Mutating an antibody against ComFB

The target is the competence protein ComFB from Gammaproteobacteria: MVLRDTFMFEYEPTFSTDDLLNVSEVIVLSEIERLRQENHPDLPQTDIGLQDVAAIALNNMPPKYICSPIDKASPGEELRKEMDDLRRYARRQILKAIKRVKAHPHD

The starting binder is an antibody Fv: VH: QVQLQQPGAELVKPGASVKLSCKASGYSFRFFDMHWVKQRPGRGLEWIGRIDPHKDDTKYNEKFKSKATLTVDKPSSTAYMQLSSLTSEDSAVYYCARDLDGLKLMLDYWGQGTTVTVSS VL: QAVVTQESALTTSPGETVTLTCRSSTGAVTTSNGANWVQEKPDHLFTGLIGGTSNRFPGVPARFSGSLIGNKAALTITGAQTEDEAIYFCALGFDEVAVFGGGTKLTVL

The predicted pose of the binder on its target:
Amino acid sequence: MVLRDTFMFEYEPTFSTDDLLNVSEVIVLSEIERLRQENHPDLPQTDIGLQDVAAIALNNMPPKYICSPIDKASPGEELRKEMDDLRRYARRQILKAIKRVKAHPHD
Amino acid sequence: QVQLQQPGAELVKPGASVKLSCKASGYSFRFFDMHWVKQRPGRGLEWIGRIDPHKDDTKYNEKFKSKATLTVDKPSSTAYMQLSSLTSEDSAVYYCARDLDGLKLMLDYWGQGTTVTVSS
Amino acid sequence: QAVVTQESALTTSPGETVTLTCRSSTGAVTTSNGANWVQEKPDHLFTGLIGGTSNRFPGVPARFSGSLIGNKAALTITGAQTEDEAIYFCALGFDEVAVFGGGTKLTVL
């Protein structure tokens, strides 16, 4: 909310955006949570550190937007294959981000 | 059916530049690094460098840093290597190879190579 | 700069098990080096076999396996076949830089 107030321009959408998803964002956040549950030793423990890892990783991801509830619930074979490729690429970006945050921590 | 298609041969003059192409098909080009490798008879393989097609991020072998420039064209799924200031030492076969992983070295699919001949 | 060393040549017979090795001048080869084994057949036909030390690529025959043995990366061919006669290169990664060995010529008689 605060960021939106700072960058707010003339128009905000009045149409629903609830089904507009960036698959890359979902994948990155899900993979970071998996690493948290596995107690990855180099993953930051603070929300600030986790957000730094997420932001670095997301800024290196290609966007992949979908807005079909059917594709969200039951992706076809071609979308599943692309999601697997995105997940592999995301894991690489997250691991690089962890290493970068560890080397330059916010104290 | 992953394929990396390279032209078979390039004949070039000393001092000129050449731009070698590697057209990828059968996979999502932007998610996998592309590597370039030089082969001269009796000298084995030399790694030139790699490029991440999504970020245009490159890493070069120091030996080739002033010789080779790696680029991509994402719409055509094509990787390029430009070799500058050609000499007879640049006569070789040049391969592109896909890296399946990007953190660990996993070159799985290779192009058939482009033979560059530098002659006056 | 690291130097990666392989046997220059090995001879085996059909049905035999042969192991090719890949050594680093900088120390023991570990999984962080991500050994990558590549087969070269005539004319300049390169095929990846193993990456990340032990991960066999899809379509590569099961007789090929990758491992670490002692301080070296190793490619083992269990039950060599005549079509396995080729040159085998290993590559090791060092901080995003790759270095190839000199290649091993495998003869199957």
């Amino acid at each position: 909310m605060v960021l939106r107030d700072t960058f707010m321009f003339e128009y905000e959408p009045t149409f629903s955006t609830d089904d507009l998803l960036n698959v890359s964002e979902v994948i990155v956040l899900s993979e970071i949570e998996r690493l948290r549950q596995e107690n990855h030793p180099d993953l930051p423990q603070t929300d600030i550190g986790l957000q730094d890892v997420a932001a670095i990783a997301l800024n290196n991801m290609p966007p992949k937007y979908i807005c079909s509830p059917i594709d969200k619930a039951s992706p076809g074979e071609e979308l599943r294959k692309e999601m697997d490729d995105l997940r592999r690429y995301a894991r690489r970006q997250i691991l690089k981000a962890i290493k970068r945050v560890k080397a330059h921590p916010h104290d | 059916q992953v394929q990396l298609q390279q032209p078979g041969a390039e004949l070039v003059k000393p001092g000129a530049s050449v731009k070698l192409s590697c057209k990828a098909s059968g996979y999502s080009f932007r998610f996998f690094d592309m590597h370039w490798v030089k082969q001269r008879p009796g000298r084995g393989l030399e790694w030139i460098g790699r490029i991440d097609p999504h970020k245009d991020d490159t890493k070069y072998n120091e030996k080739f840093k002033s010789k080779a420039t790696l680029t991509v064209d994402k719409p055509s799924s094509t990787a390029y290597m430009q070799l500058s200031s050609l000499t007879s030492e640049d006569s070789a076969v040049y391969y592109c190879a896909r890296d399946l992983d990007g953190l660990k070295l996993m070159l799985d699919y290779w192009g058939q190579g482009t033979t560059v001949t530098v002659s006056s | 700069q690291a130097v990666v060393t392989q046997e220059s040549a090995l001879t085996t017979s059909p049905g035999e098990t042969v192991t090719l090795t890949c050594r680093s001048s900088t120390g023991a080869v570990t999984t962080s080096n991500g050994a990558n084994w590549v087969q070269e057949k005539p004319d300049h036909l390169f095929t990846g076999l193993i990456g990340g030390t032990s991960n066999r690529f899809p379509g590569v025959p099961a007789r090929f396996s990758g491992s670490l043995i002692g301080n070296k990366a190793a490619l083992t061919i269990t039950g060599a076949q005549t079509e396995d006669e080729a040159i085998y290169f290993c590559a090791l990664g060092f901080d995003e830089v790759a270095v190839f060995g000199g290649g091993t010529k495998l003869t199957v008689l």

The site is mostly helical, comprising target N60, E82, D85, L86, R88, Y89, R92, Q93, L95 and K96, with P62 in a loop. The antibody's heavy and light chains are marked HC and LC and numbered sequentially along each chain; residues without a chain label belong to the target. Each design is compared with the parent sequence, meaning the best one so far. All structures and binding changes here come from computation, and none has been observed in an experiment.

1. Q: HC G102, in CDR-H3, only grazes R92. What does HC G102R do? A: Predicted binding is much weaker, and the mutation is dropped. The model finds no reliable placement for the antibody. A long, positive side chain beside R92 may bring both crowding and repulsion.

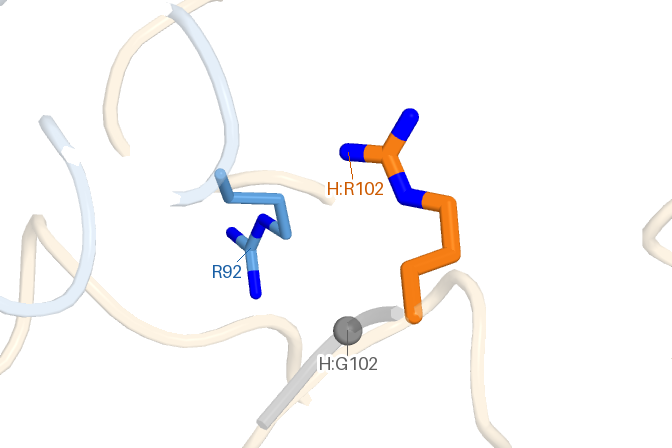
HC G102R near target R92, with the old side chain in gray, the new one in orange and target residues in blue. Throughout, dashed lines are the polar contacts of just the one model drawn; the discussion ignores those that don't recur across predictions.

2. Q: HC F32, in CDR-H1, rests against D85. How does HC F32K fare? A: It is predicted to be harmless but no real gain, so the parent sequence stays. The lysine forms a salt bridge with D85, while HC S28 loses its hydrogen bond to that residue and some packing elsewhere disappears. These changes may cancel out.

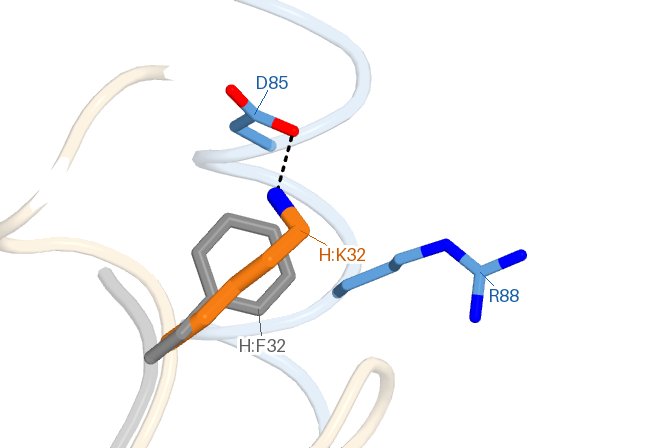
HC F32K with target D85 and R88.

3. Q: HC D52, in CDR-H2, lies against Y89, hydrogen-bonds to it and forms a salt bridge with R92. What follows from HC D52R? A: The design comes out far behind in the prediction and is set aside. Its binding geometry is uncertain. Reversing the charge probably turns attraction to R92 into repulsion.

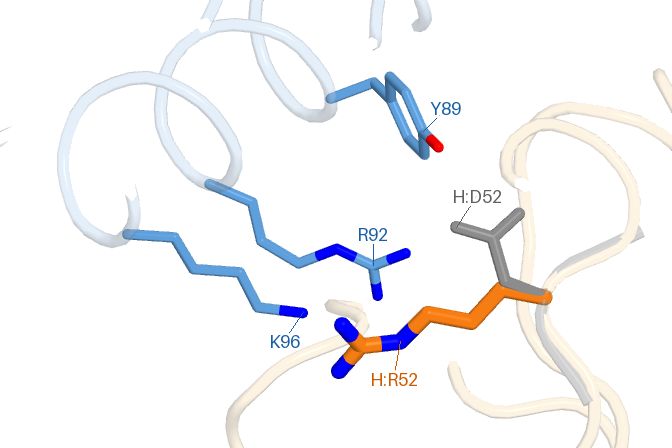
HC D52R, laid onto the parent's pose, with target Y89, R92 and K96.

4. Q: HC F31, in CDR-H1, nestles among P62, D85, L86 and Y89. What is the effect of HC F31Y? A: The mutation is predicted to be helpful and enters the parent sequence. Tyrosine keeps those contacts and adds packing and a hydrogen bond with E82. Nearby, HC F32 reaches R88 and the HC S28 backbone bonds to D85. The hydroxyl likely supplies a polar anchor while preserving the ring's fit.

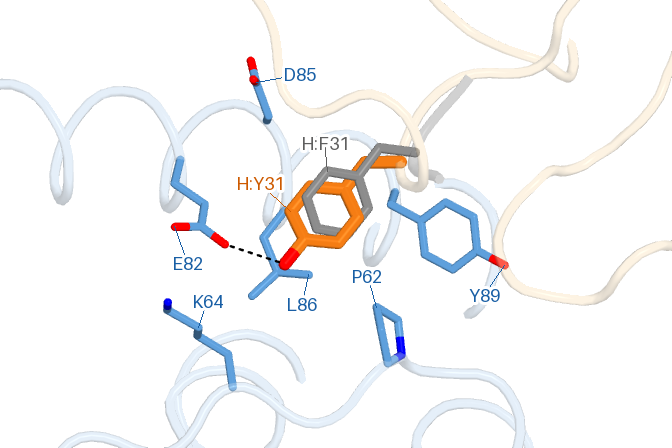
HC F31Y with target P62, E82, D85, L86 and Y89.

5. Q: HC K55, in CDR-H2, hydrogen-bonds to N60 but sits near the similarly charged K96. What happens with HC K55L? A: Predicted binding is about the same, and lysine stays. Leucine leans on N60 without the hydrogen bond, and HC S28 loses its hold on D85. Any relief from removing the charge may be offset by those losses.

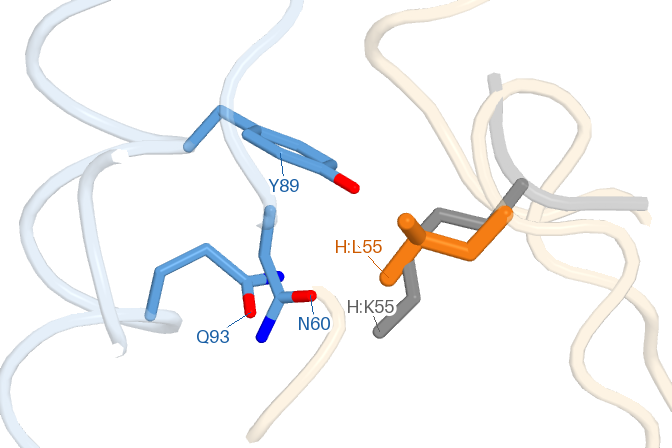
HC K55L with target N60, Y89 and Q93.

6. Q: HC D52 engages Y89 and R92, HC H54 lies against M61, P62 and Y89, and HC L100 in CDR-H3 meets R88. How does HC D52E+H54L+L100I compare? A: It comes out ahead in the prediction and becomes the parent sequence. HC E52 keeps the hydrogen bond and salt bridge and now lies along R92. HC L54 covers P62 and Y89, while HC I100 only brushes R88. HC R30 also pairs with E82, and HC K55 bonds to Q93. A longer acid and a nonpolar neighbor for the rings may suit this patch, but no single mutation can be credited.

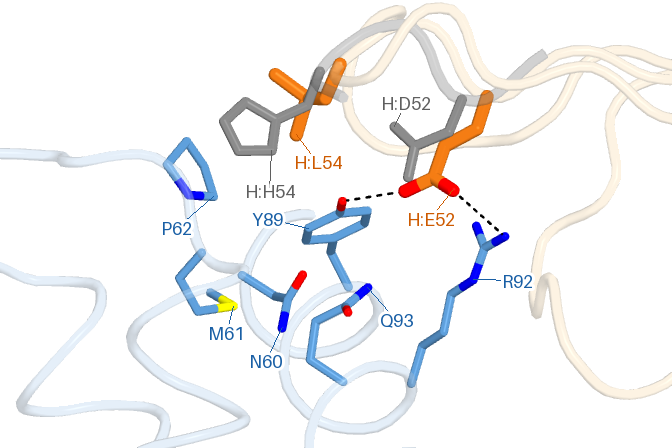
HC D52E+H54L with target P62, Y89, R92 and Q93.

7. Q: HC Y31 now hydrogen-bonds to E82 and contacts E82, D85 and L86. What does the reversion HC Y31F do in this setting? A: It is predicted to be harmful, so tyrosine remains. Phenylalanine fits against P62, D85, L86 and Y89 but loses E82. Together with design 4, this suggests that the hydroxyl itself matters.

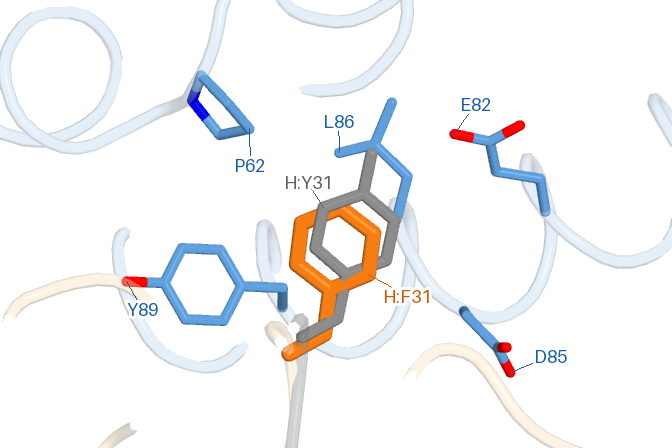
HC Y31F with target P62, E82, D85, L86 and Y89.

8. Q: HC S28, in CDR-H1, touches D85 and hydrogen-bonds to it through both side chain and backbone. HC K104 and LC G93, in their chains' third CDRs, have no lasting target contact. What comes of HC S28T+K104L with LC G93S? A: Predicted binding is stronger, and all three mutations are carried forward. HC T28 preserves the bonds to D85 and adds contact with E82, plausibly through its extra methyl group. HC L104 and LC S93 still have no persistent partner on the target. They could influence loop shape, so the source of the gain is unresolved.

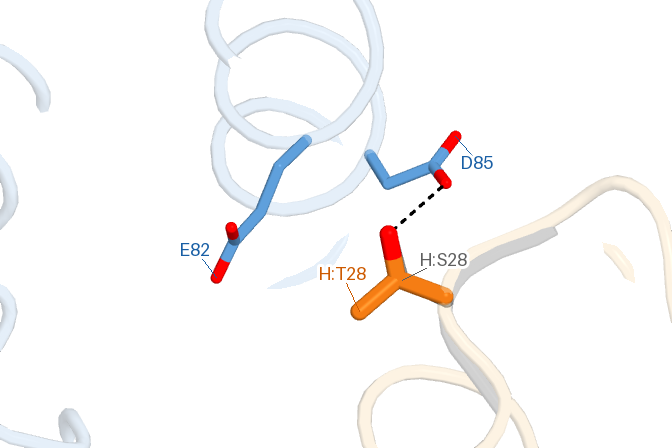
HC S28T with target E82 and D85.

9. Q: HC F32 contacts D85 and R88, HC E52 holds Y89 and R92, and HC L103 in CDR-H3 lies across R92, L95 and K96. How does HC F32H+E52D+L103W fare? A: It falls far behind in the prediction and is not kept. HC H32 hardly reaches D85 or R88, and HC T28 loses its packing and backbone bond with D85. HC D52 and HC W103 keep their predecessors' partners. New salt bridges, LC D95 to K99 and LC E96 to K96, do not rescue the design. A loosened CDR-H1 may contribute, though the mutations cannot be separated.

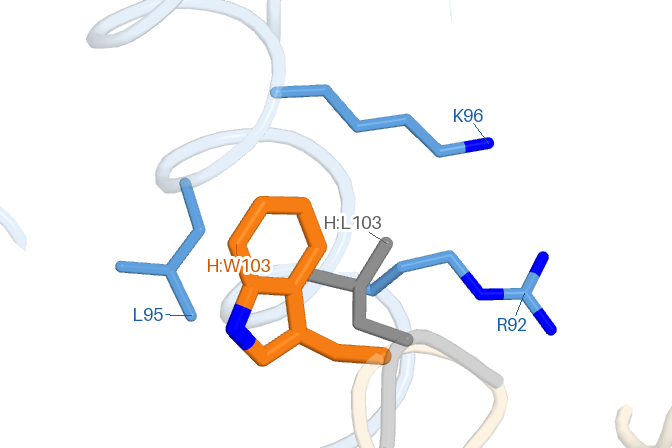
HC L103W with target R92, L95 and K96.

10. Q: In CDR-H1, HC R30 forms a salt bridge with E82, HC Y31 hydrogen-bonds to E82, and HC F32 rests on D85 and R88. What about HC R30S+Y31F+F32W? A: The combination is predicted to be very harmful and is discarded. HC S30 has no stable contact, HC F31 keeps a ring in place without bonding to E82, and HC W32 retains only R88. The drop exceeds that for HC Y31F alone, perhaps because the loop gives up more of its grip on E82 and D85.

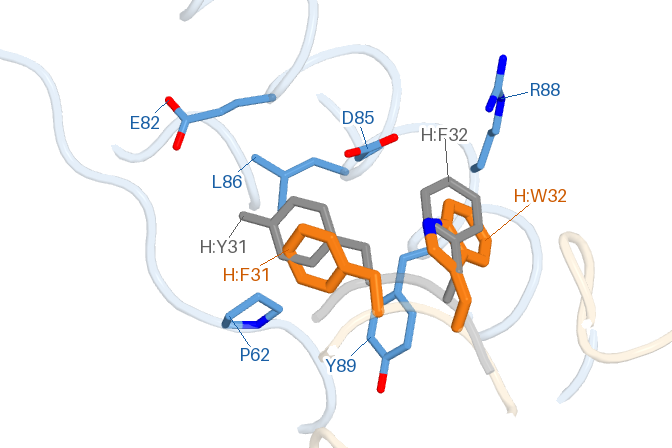
HC Y31F+F32W with target E82, D85, L86, R88 and Y89.

11. Q: HC G102 still just skims R92. What is the result of HC G102T? A: Predicted binding is much weaker, so glycine stays. Threonine actually gains a hydrogen bond to R92, and the contacts do not explain the loss. Since arginine also fares badly here, the loop may need glycine's small size or backbone freedom.

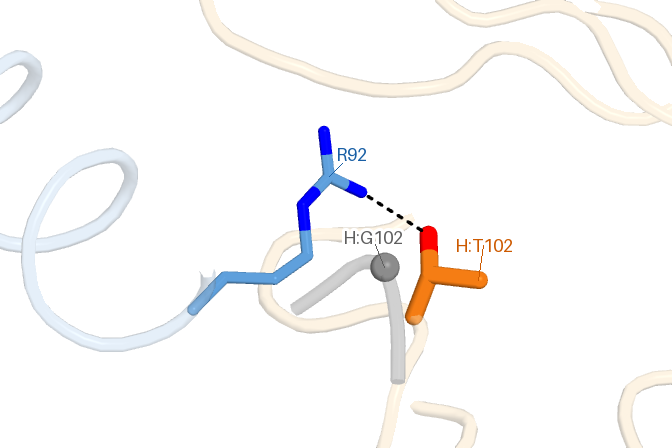
HC G102T with target R92.

12. Q: HC L103 spans R92, L95 and K96. How does HC L103G compare? A: It comes out behind in the prediction, and leucine is retained. Glycine keeps only a faint contact with R92. Leucine probably contributes by covering L95 and the hydrocarbon stems of the two basic side chains.

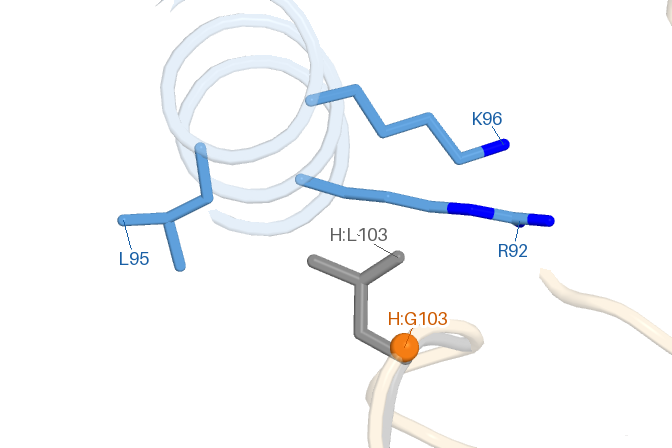
HC L103G with target R92, L95 and K96.

13. Q: HC Y31 bonds to E82 and lies against E82, D85 and L86. What does HC Y31A do? A: Predicted binding is far weaker, leaving the parent sequence unchanged. Alanine reaches only D85. The loss is larger than with phenylalanine, suggesting that the ring contributes in addition to the hydroxyl.

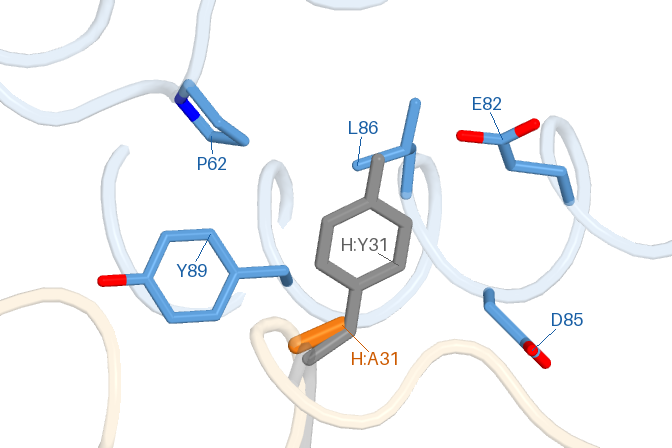
HC Y31A with target P62, E82, D85, L86 and Y89.

14. Q: HC T28 bonds to D85, HC Y31 to E82, and HC E52 to Y89 and R92. What follows from HC T28S+Y31F+E52A? A: This design lands far behind in the prediction and is dropped. No trustworthy complex emerges. Removing the tyrosine hydroxyl and the acid facing R92 could weaken separate anchors at once, although each mutation's share is unknown.

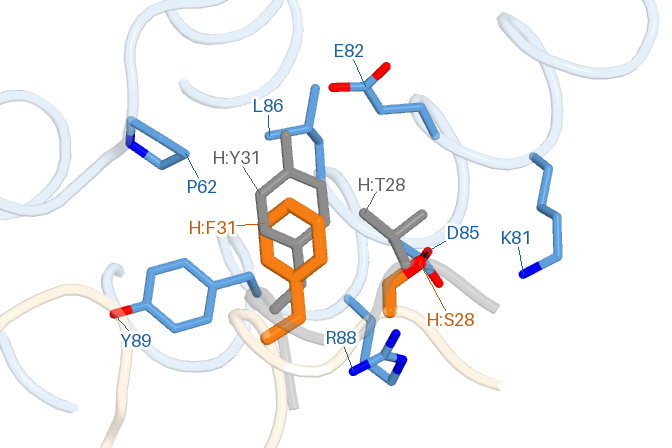
HC T28S+Y31F with target E82, D85, L86 and Y89.

15. Q: HC Y31 engages E82, D85 and L86, HC E52 binds Y89 and R92, and HC L103 covers R92, L95 and K96. How does HC Y31N+E52M+L103Q fare? A: It is predicted to be strongly harmful and goes no further. The model cannot settle on a binding arrangement. Losing an aromatic ring, a negative charge and a nonpolar surface together is a plausible cause.

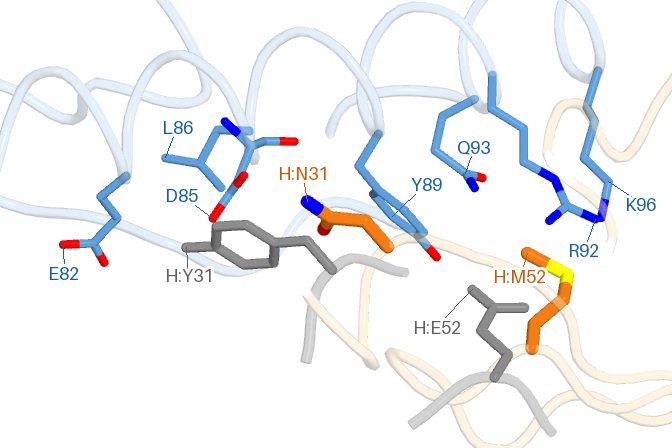
HC Y31N+E52M with target E82, D85, L86, Y89 and R92.

16. Q: HC D33, in CDR-H1, forms a salt bridge with R92. What happens with HC D33T? A: Predicted binding is much weaker, and aspartate stays. Threonine makes no lasting target contact. The HC Y31 backbone now bonds to R92, while HC E52 gains a salt bridge with K96 and loses its hydrogen bond to Y89. These adjustments apparently cannot replace the acid at HC position 33.

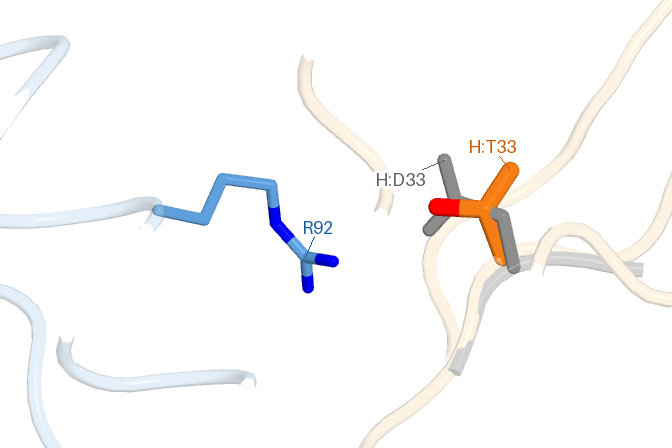
HC D33T with target R92.

17. Q: HC F32 touches D85 and R88, HC L54 covers P62 and Y89, and HC L107 in CDR-H3 has no regular target contact. What is the effect of HC F32L+L54H+L107Y? A: The design trails far behind in the prediction and is not adopted. Its position on the target is uncertain, so contacts offer no explanation. Earlier parent sequences accommodate HC H54 and tolerate HC F32K, which cautions against blaming any one mutation.

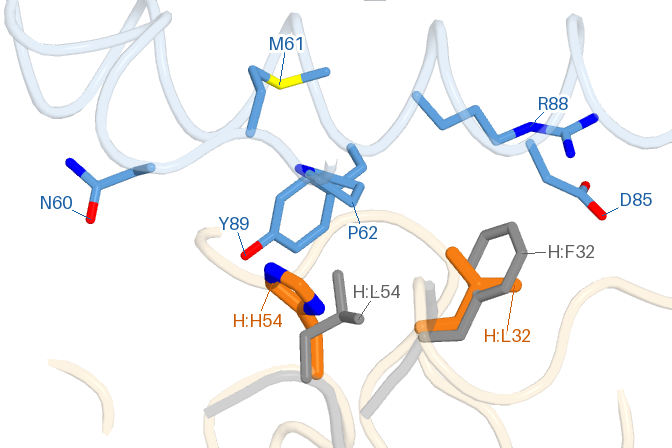
HC F32L+L54H with target P62, D85, R88 and Y89.

18. Q: HC Y31 bonds to E82, HC I100 contacts R88, and HC L103 lies across R92, L95 and K96. What comes of HC Y31W+I100V+L103I? A: Predicted binding is far weaker, and the parent sequence stands. HC W31 sits among P62, D85, L86 and Y89 and hydrogen-bonds to D85 instead of E82, while HC T28 loses D85 altogether. HC V100 scarcely meets R88, and HC I103 keeps leucine's partners. The larger ring may disturb CDR-H1, but it is not tested alone.

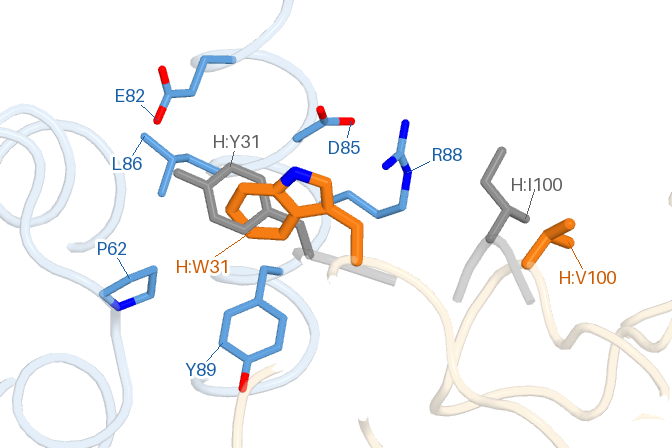
HC Y31W+I100V with target E82, D85, L86, R88 and Y89.

The best overall is design 8, which carries HC S28T+F31Y+D52E+H54L+L100I+K104L and LC G93S. Its interface is modelled with confidence, and its predicted binding is much stronger than that of the starting antibody.

Its sequence is: VH: QVQLQQPGAELVKPGASVKLSCKASGYTFRYFDMHWVKQRPGRGLEWIGRIEPLKDDTKYNEKFKSKATLTVDKPSSTAYMQLSSLTSEDSAVYYCARDIDGLLLMLDYWGQGTTVTVSS VL: QAVVTQESALTTSPGETVTLTCRSSTGAVTTSNGANWVQEKPDHLFTGLIGGTSNRFPGVPARFSGSLIGNKAALTITGAQTEDEAIYFCALSFDEVAVFGGGTKLTVL

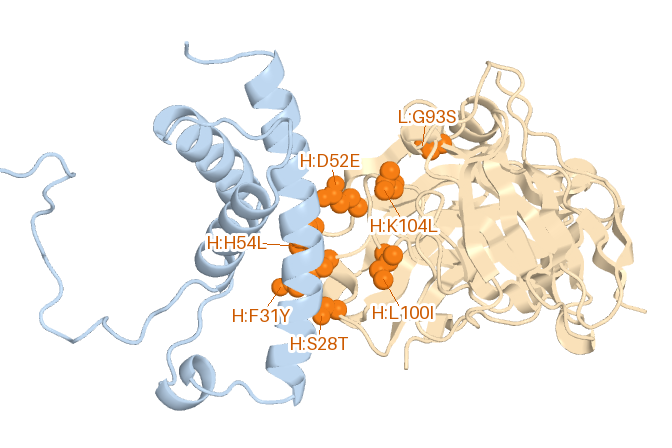
The whole final complex, with the target in pale blue, the binder in pale orange and side chains that differ from the start as orange spheres.

What does this target want from a binder? The predictions favor a heavy-chain interface anchored on the acidic E82 and D85 and on the basic R92. On the acidic side, the clearest preference is tyrosine at HC position 31, with its ring against D85 and L86 and its hydroxyl bonded to E82. HC T28 and HC R30 support it with hydrogen bonds and a salt bridge, though neither is tested alone. R92 calls for acids: aspartate at HC position 33, and glutamate or aspartate at HC position 52, which also bonds to Y89.

Around these anchors, the predictions favor leucine at HC position 103 over L95, and glycine at HC position 102. HC L54 against P62 and Y89 and HC I100 beside R88 belong to an improved combination, with their individual value unknown. HC positions 32 and 55 each tolerate the one substitution tried alone.

The predictions argue against a positive charge at HC position 52, a side chain at HC position 102, removal of the acid at HC position 33, and trimming HC Y31 or HC L103. An extra hydrogen bond or salt bridge does not by itself make a design better, especially when it comes at the cost of existing contacts.